The starting design is a 125-residue nanobody, set against a bacterial DUF2442 domain-containing protein. The model cannot place it on the target with any confidence. All the structures and binding outcomes that follow come from computation, and none has been measured.

Target sequence: MHEVKNALYIKEYIIEIEFENGKKKRIDFKKFLYGEVFEPLNSLKKFKNFRIDKQLGTIVWDTGADFCPDFLYSYMEKIKESQVS

Starting nanobody: QVQLVESGGGLVQAGGSLRLACIASGRLFSGLAVAWFRQAPGKEREFVAAITASGRTTYYGESVKGRFTISRDNAKNTVYLQMNRLKPEDTAVYFCAATYLSSTHLTEPRGFVFWGQGTQVTVSS

A model of the two together, with the target as the first chain:
């Protein structure tokens, strides 16, 4: 299990996730914000209001949404802005 | 993205057992929580059981607790529902569903983003 240690809002729907092993990933969450539980996070005010829940070991929102930390760790994303050479 | 296919449904006598499988295509299955829901004719979809992505935590509906067991084998991209001591009221179409959620809302259909087409379970007296 790859638990989330910290999270930092970057811009738009992008959050940098830091895992307990020290790895950091910038993830664009926009594509996941559908369905009844996740749809409220399309509001940037709500999206930016997140915290790390130590019991769950991941990012959570007061709306009730969260993400499985292993999903976040395994997710491969090809964001052009993250490929700046 | 993720496609879910249920199998193992069928006709069984009351008191019998069935084992349902939810087989996923896709590389991210091990990162998804999975649940079973069921729907009898004329009724709303009912929560049956859920298992977290890690497999460490399971949840059961009150009507099936003690009789049904959910488990997962991530190497096979499969979640199982072992159904023992089946009753006629267990007759329904059983759907598997998957989500990115860690633990909250795993008992509610609204928390799930991927759904299978369902498999019929019929329990005769």
């Amino acid at each position: 299990m790859h638990e989330v240690k910290n999270a930092l809002y970057i811009k738009e729907y992008i959050i940098e996730i830091e895992f307990e092993n020290g790895k950091k990933k910038r993830i664009d969450f926009k594509k996941f914000l559908y369905g009844e539980v996740f749809e409220p996070l399309n509001s940037l005010k709500k999206f930016k209001n997140f915290r790390i829940d130590k019991q769950l070991g991941t990012i959570v929102w007061d709306t009730g949404a969260d993400f499985c930390p292993d999903f976040l760790y395994s997710y491969m994303e090809k964001i052009k802005e993250s490929q700046v050479s | 993205q993720v496609q879910l296919v249920e199998s193992g449904g069928g006709l069984v006598q009351a008191g019998g057992s069935l084992r349902l499988a939810c087989i996923a295509s896709g590389r991210l299955f091990s990162g998804l929580a999975v649940a079973w829901f069921r729907q009898a004719p004329g009724k709303e979809r009912e929560f049956v059981a859920a298992i977290t992505a890690s497999g460490r935590t399971t949840y059961y509906g009150e009507s099936v607790k003690g009789r049904f067991t959910i488990s997962r084998d991530n190497a096979k991209n499969t979640v199982y529902l072992q159904m023992n001591r089946l009753k006629p009221e267990d007759t329904a179409v059983y759907f598997c569903a998957a989500t990115y959620l860690s633990s909250t809302h795993l008992t509610e259909p609204r928390g799930f983003v991927f759904w299978g087409q369902g498999t019929q379970v019929t329990v005769s007296s």

Residues are numbered sequentially along each chain, with no antibody numbering scheme. Every substitution is in the binder, within its loops CDR1, CDR2 and CDR3. Each mutant is built on the current lead, the best design so far, and compared with it.

Is a mutant with phenylalanine in place of His105, in CDR3, worth pursuing? Yes, it is predicted to bind far better, and it becomes the current lead. The binder now settles into a defined position, with Phe105 against the target's Val37 and Gly64. A nonpolar ring probably suits this patch of valine and exposed backbone better than a polar histidine does.

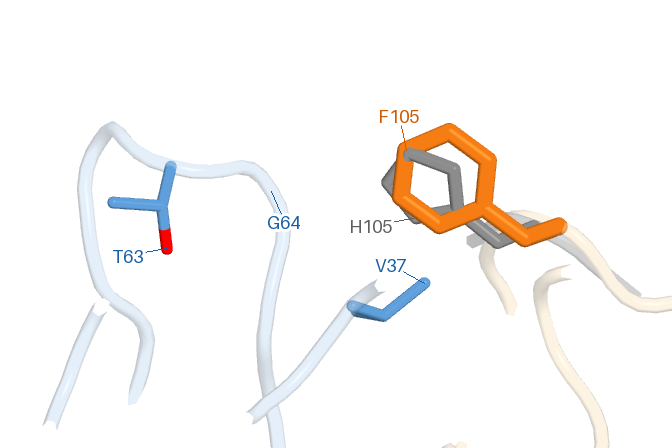
Phenylalanine (orange) in place of His105 (gray), with the target's Val37, Thr63 and Gly64 in blue. These views use one predicted model apiece and draw its polar contacts as dashes; the discussion ignores those that don't recur across predictions.

What about glycine in place of Ala53 in CDR2, with asparagine in place of Ser102 in CDR3? A large gain in binding is predicted, and both are carried forward. Asn102 keeps serine's backbone hydrogen bond to the target's Asp66 and its packing on Cys68, and adds packing on Thr58 and Asp66. Gly53 only grazes Cys68, where alanine rested, while the binder's Leu32 gains contact with the target's Phe71. The loops may fit more closely, but neither substitution can be credited alone.

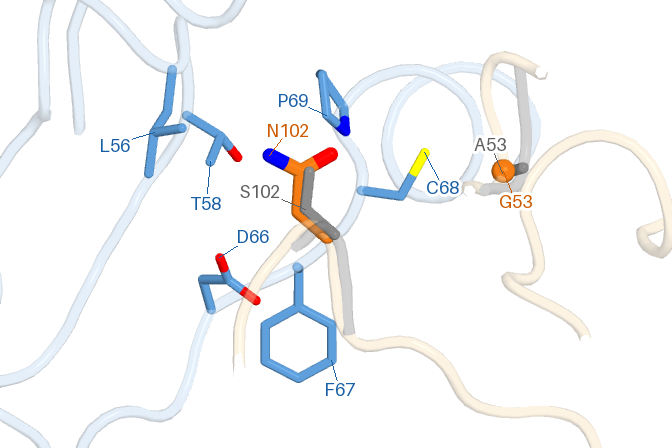
Asparagine in place of Ser102 and glycine in place of Ala53, with the target's Thr58, Asp66 and Cys68.

Does phenylalanine in place of Gly53 in CDR2, with asparagine in place of Arg110 in CDR3, strengthen the binder's hold? No, predicted binding gets much weaker, and no reliable pose emerges. A ring may not fit where glycine skims the target's Cys68, and asparagine may be too short to reach the target's Glu36 as arginine does. Either could be responsible.

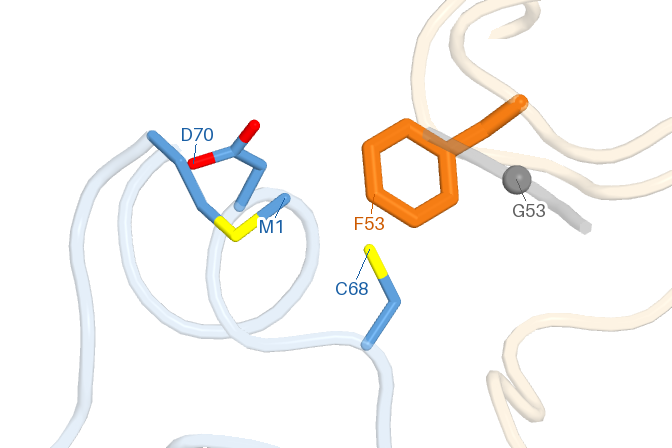
Phenylalanine in place of Gly53, with the target's Met1, Cys68 and Asp70.

Would glutamine in place of Gly31 in CDR1, with serine in place of Tyr100 in CDR3, make binding weaker or stronger? Much weaker, the model predicts, and it cannot place this mutant. In the lead, Tyr100 nestles among the target's Phe32, Phe38, Phe67 and Phe71, hydrogen-bonds to Tyr34 and pairs backbones with Cys68. Serine is unlikely to fill that aromatic pocket. Glutamine may also crowd the target's Cys68, Asp70 and Phe71, which glycine just brushes.

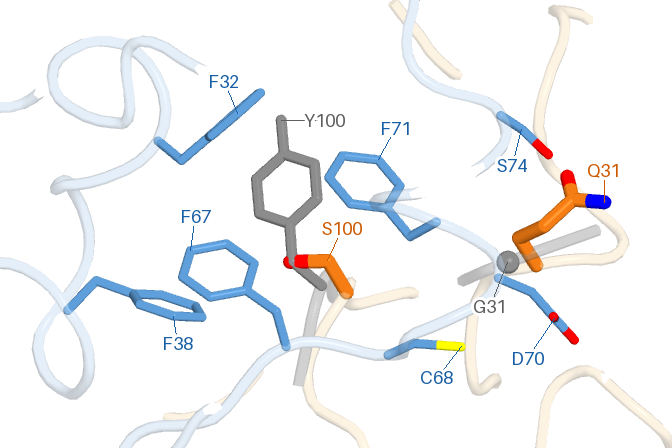
Serine in place of Tyr100 and glutamine in place of Gly31, with the target's Phe32, Phe38, Phe67, Cys68, Asp70 and Phe71.

Should glycine in place of Arg110, in CDR3, be considered a downgrade? Yes, a large one in predicted binding. Arginine lies against the target's Glu36, whereas glycine hardly reaches Glu36 or Val37. The binder's Ser103 also loses both hydrogen bonds to the target's Asp66. The long, positive side chain seems to suit its acidic neighbour, and flexible glycine may unsettle the rest of the loop.

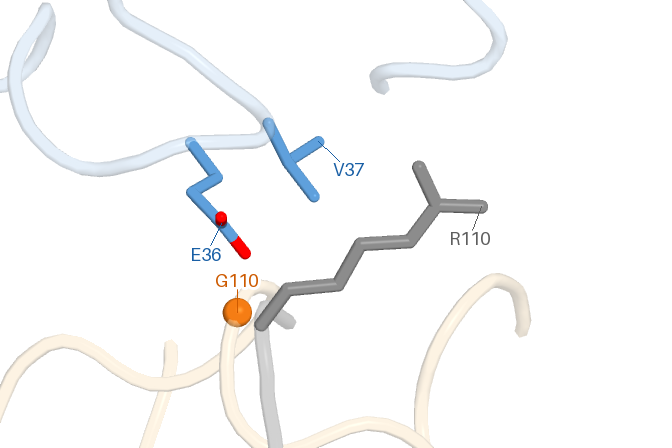
Glycine in place of Arg110, with the target's Glu36 and Val37.

What does glycine in place of Arg56, in CDR2, do to affinity? It leaves predicted affinity about where it is, so the lead stands. Arginine rests on the target's Met1, and glycine makes no lasting contact. This touch at the end of the target chain appears to contribute little.

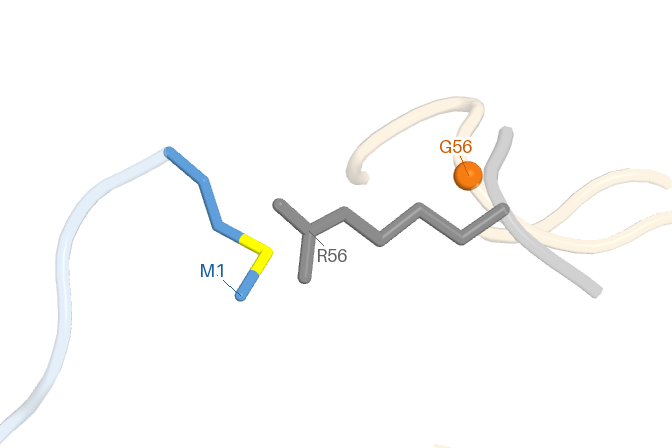
Glycine in place of Arg56, with the target's Met1.

Is phenylalanine in place of Leu28, in CDR1, worth pursuing? Not for binding, which is predicted to be essentially unchanged, so leucine stays. Both side chains lie against the target's Phe71, Ser74 and Tyr75. This largely hydrophobic surface seems to accept either, with no reward for the extra bulk.

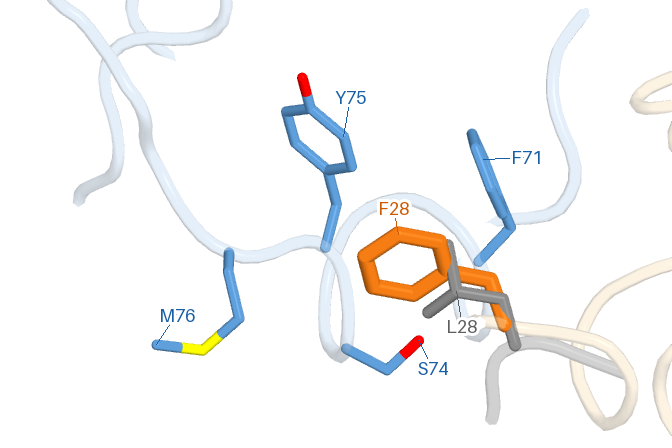
Phenylalanine in place of Leu28, with the target's Phe71, Ser74 and Tyr75.

How about isoleucine in place of Asn102 and methionine in place of Val113, both in CDR3? Binding is predicted to fall sharply, and the pose becomes uncertain. In the lead, Asn102 fits against the target's Thr58, Asp66 and Cys68, and Val113 against its Tyr34. Branched, nonpolar isoleucine may suit the partly polar site poorly, or methionine may be too long, but the two effects cannot be separated.

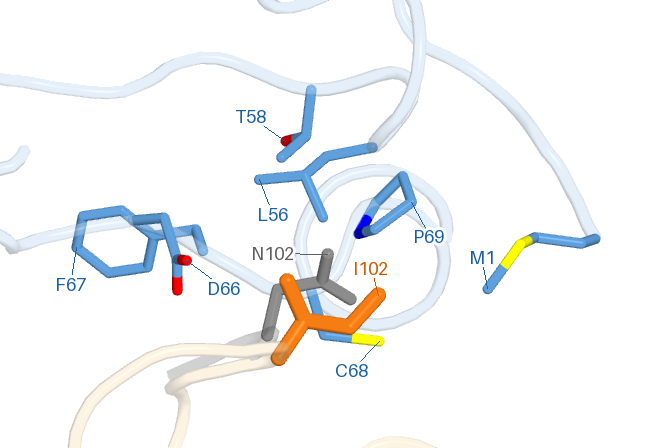
Isoleucine in place of Asn102, with the target's Thr58, Asp66 and Cys68.

Does glutamate in place of Ser54 in CDR2, with glycine in place of Phe105 in CDR3, tighten the hold? No, predicted binding is far weaker. Serine only brushes the target's Met1, Cys68 and Asp70, but glutamate presses on Asp70, bringing two negative charges together. Glycine gives up the ring's contacts with the target's Val37 and Gly64. The binder's Leu101, Asn102 and Ser103 also lose contacts with the target's Ala65 and Asp66. Repulsion and lost packing could both contribute.

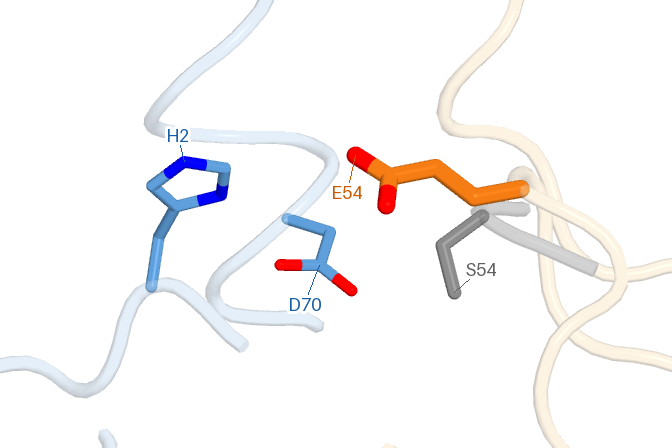
Glutamate in place of Ser54, with the old binder laid onto the new pose and the target's His2 and Asp70 drawn.

Would valine in place of Leu28 in CDR1, with glutamine in place of Phe105 in CDR3, bind more weakly or more strongly? Far more weakly, by prediction, with no dependable pose. Valine may fall short of the target's Phe71, Ser74 and Tyr75, while glutamine offers a polar group to its Val37 and Gly64. This fits a preference for a nonpolar ring at 105, though valine could share the blame.

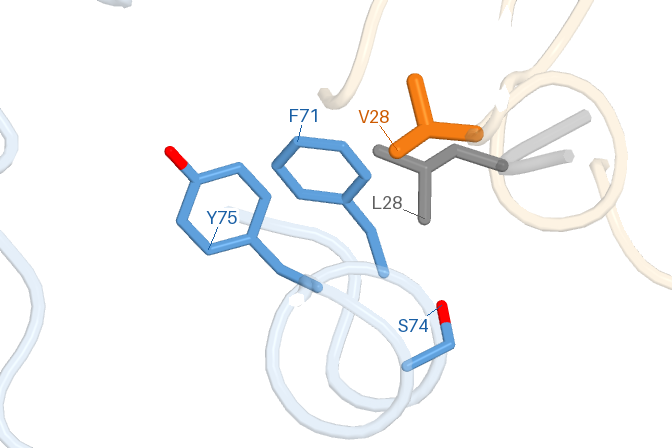
Valine in place of Leu28, with the target's Phe71, Ser74 and Tyr75.

Is serine in place of Leu101, in CDR3, a step down from the current lead? Yes, a steep one in computed binding. Leucine covers the target's Val37, Phe38 and Ala65, and serine trades this for a hydrogen bond to Asp66. The binder's Val113 picks up the target's Phe38, but Asn102 stops packing on Thr58 and Asp66. The new bond apparently cannot make up for the lost hydrophobic cover.

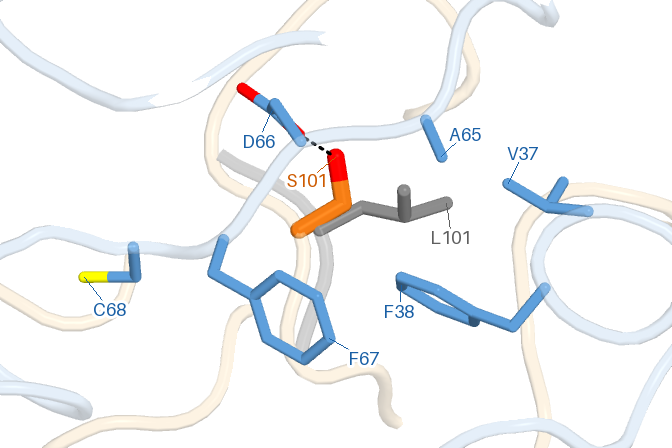
Serine in place of Leu101, with the target's Val37, Phe38, Ala65 and Asp66.

What do arginine in place of Asn102 and aspartate in place of Ser103, both in CDR3, do to affinity? They greatly reduce it in the model. Arginine keeps the backbone bond to the target's Asp66 and contact with Cys68, exchanges packing on Thr58 and Asp66 for Leu56 and Pro69, and hydrogen-bonds to Leu56's backbone. Aspartate replaces serine's two bonds to Asp66 with a nearby like charge, and the binder's Thr104 loses its bond to the backbone of the target's Gly64. Repulsion is a plausible cause, though arginine is not tested alone.

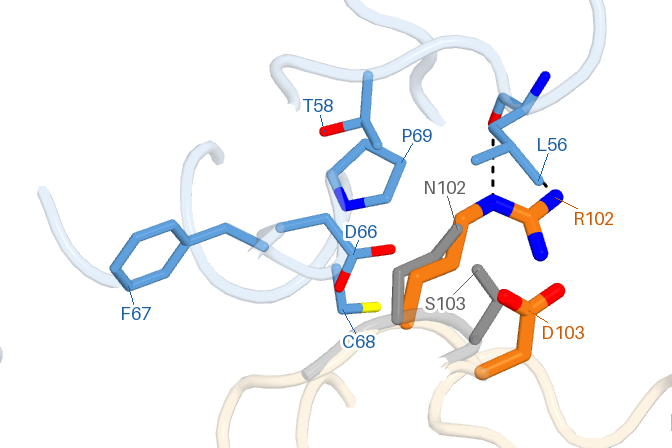
Arginine in place of Asn102 and aspartate in place of Ser103, with the target's Leu56, Asp66, Cys68 and Pro69.

Is a mutant with isoleucine in place of Leu28 and tyrosine in place of Leu32, both in CDR1, worth pursuing? No, it is predicted to bind far worse. Ile28 keeps the target's Ser74 but loses Phe71 and Tyr75, while Tyr32 meets Phe71 as leucine does. Branching close to the backbone may keep residue 28 from the aromatic rings, although tyrosine's bulk could also matter.

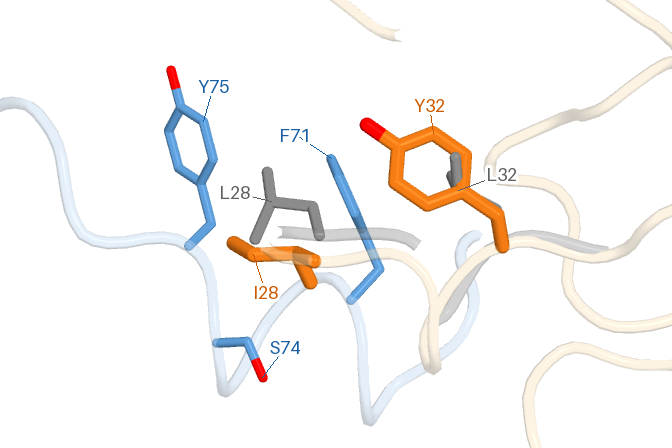
Isoleucine in place of Leu28 and tyrosine in place of Leu32, with the target's Phe71, Ser74 and Tyr75.

What about phenylalanine in place of Tyr100 and isoleucine in place of Phe114, both in CDR3? A gain in binding is predicted, and this mutant becomes the current lead. Phe100 keeps all four target phenylalanines and the backbone bond with Cys68, and packs on Tyr34 where tyrosine hydrogen-bonds to it. Residue 114 only skims the target's Tyr34 either way. The pocket may prefer a wholly nonpolar ring, but the gain belongs to the pair.

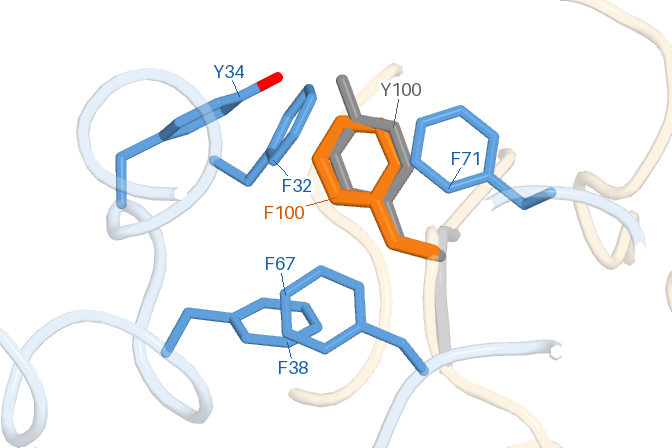
Phenylalanine in place of Tyr100, with the target's Phe32, Tyr34, Phe38, Phe67 and Phe71.

Does isoleucine in place of Thr57, in CDR2, strengthen the hold? No, predicted binding stays roughly level, and threonine is kept. Neither side chain makes lasting contact with the target, so the added hydrophobic surface presumably has nothing to rest on.

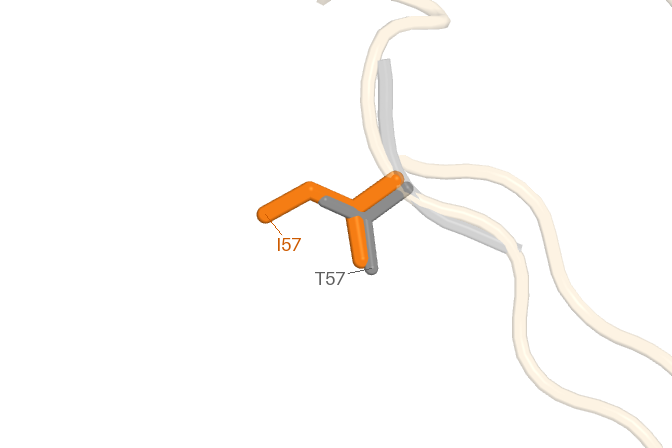
Isoleucine in place of Thr57, with no target residue close enough to draw.

Would arginine in place of Ser103 and tyrosine in place of Phe112, both in CDR3, make binding weaker or stronger? Probably neither: the prediction is roughly equal, and the lead stands. Arginine keeps the backbone bond to the target's Asp66, drops serine's side-chain bond and gains packing on Leu56, perhaps an even trade. Residue 112 has no consistent target contact in either form.

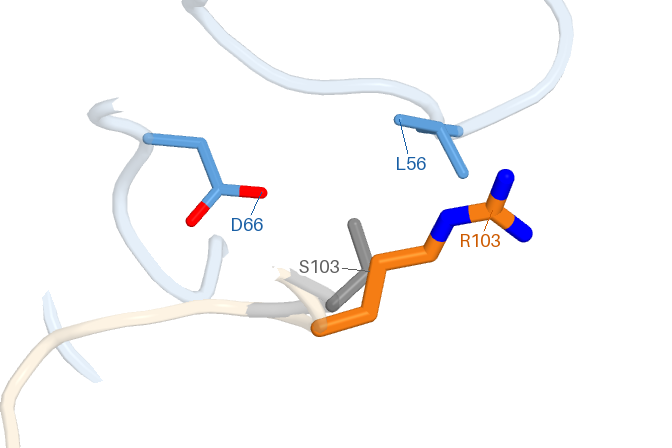
Arginine in place of Ser103, with the target's Leu56 and Asp66.

Should leucine in place of Phe100, in CDR3, count as a downgrade? Yes, predicted binding drops a long way. Leucine retains the target's four phenylalanines and the backbone bond with Cys68, but loses Tyr34. The binder's Leu32 and Asn102 slip off the target's Phe71 and Thr58 respectively, while Asn102 gains Phe67 and Ser103 gains Leu56. Hydrophobicity alone seems insufficient, and the pocket probably needs the size and flatness of a ring.

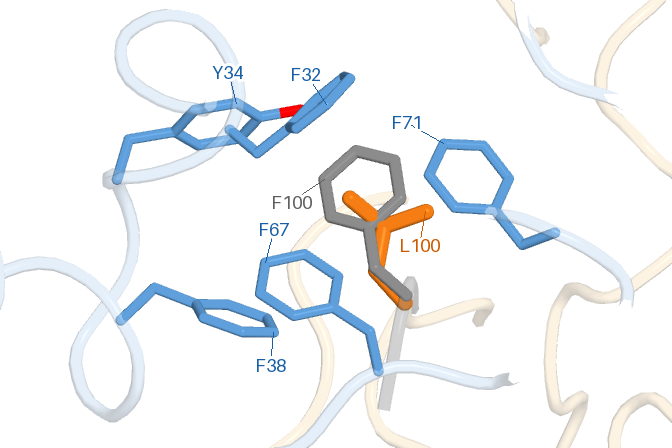
Leucine in place of Phe100, with the target's Phe32, Tyr34, Phe38, Phe67 and Phe71.

What does phenylalanine in place of both Gly31 in CDR1 and Thr99 in CDR3 do to affinity? It sharply lowers predicted affinity and leaves the binder without a trustworthy pose. Gly31 lightly touches the target's Cys68, Asp70 and Phe71, and Thr99 its Phe38. Such slight contacts need not mean spare room, and either ring may crowd the interface.

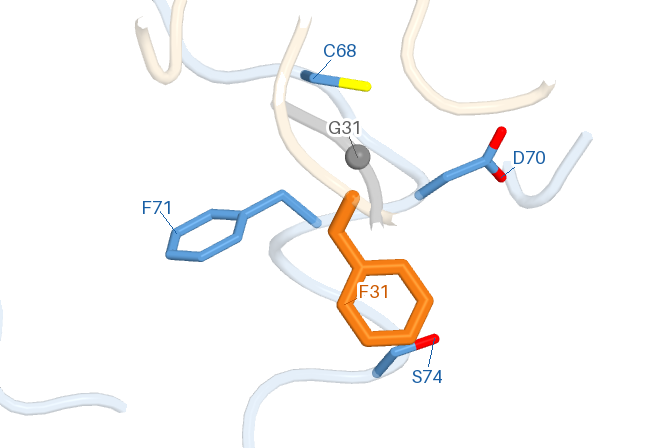
Phenylalanine in place of Gly31, with the target's Cys68, Asp70, Phe71 and Ser74.

Is isoleucine in place of Leu32 in CDR1, with alanine in place of Thr99 in CDR3, worth pursuing? No, the model expects far worse binding. Ile32 still rests on the target's Phe71, and Ala99 loses only a faint touch on the target's Phe38. These small contact changes do not explain so large a fall.

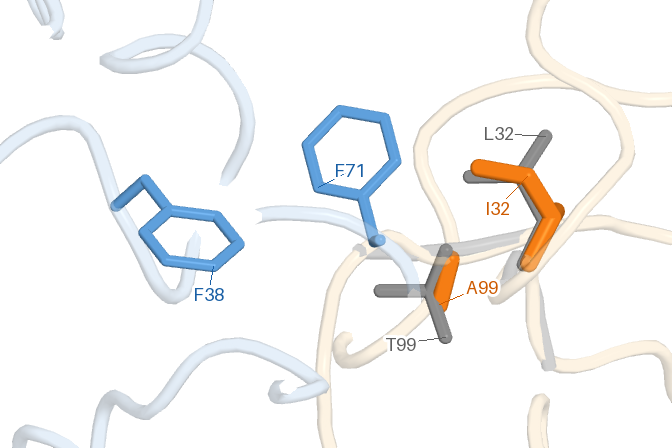
Isoleucine in place of Leu32 and alanine in place of Thr99, with the target's Phe38 and Phe71.

The best design overall carries glycine in place of Ala53, phenylalanine in place of Tyr100, asparagine in place of Ser102, phenylalanine in place of His105 and isoleucine in place of Phe114. It has a confidently modelled interface and is predicted to bind far better than the start.

Final nanobody: QVQLVESGGGLVQAGGSLRLACIASGRLFSGLAVAWFRQAPGKEREFVAAITGSGRTTYYGESVKGRFTISRDNAKNTVYLQMNRLKPEDTAVYFCAATFLNSTFLTEPRGFVIWGQGTQVTVSS

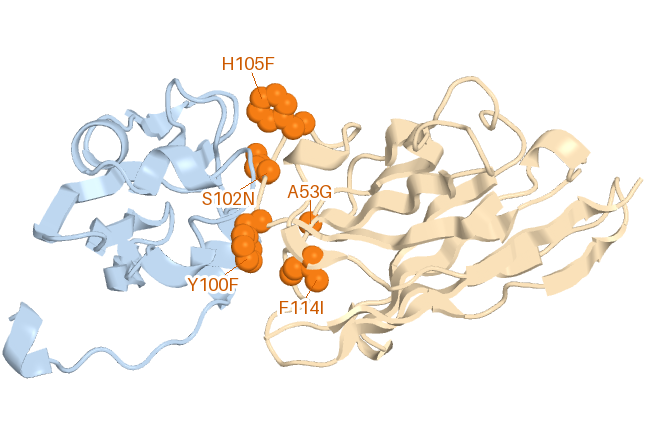
The final complex, with the target in pale blue, the binder in pale orange and the side chains that differ from the start as orange spheres.

For this target, the predictions favor an interface carried mainly by CDR3. They call for an aromatic ring at binder position 100, among the target's phenylalanines and Tyr34, leucine at 101 over its Val37 and Phe38, and phenylalanine at 105 against its Val37 and Gly64. Between these, Asn102 and either serine or arginine at 103 make backbone bonds to the target's Asp66, and Thr104 bonds to its Gly64. Arginine is favored at 110, beside the target's Glu36. In CDR1, leucine or phenylalanine at 28 and leucine at 32 cover the target's Phe71. Binder positions 56, 57 and 112 appear to matter little.

The predictions argue most directly against shrinking the side chains at 100, 101 and 110. Paired substitutions suggest, less firmly, avoiding small or polar residues at 105, bulk at 31, 53 and 99, valine or isoleucine at 28, and negative charges at 54 and 103, which face the target's Asp70 and Asp66.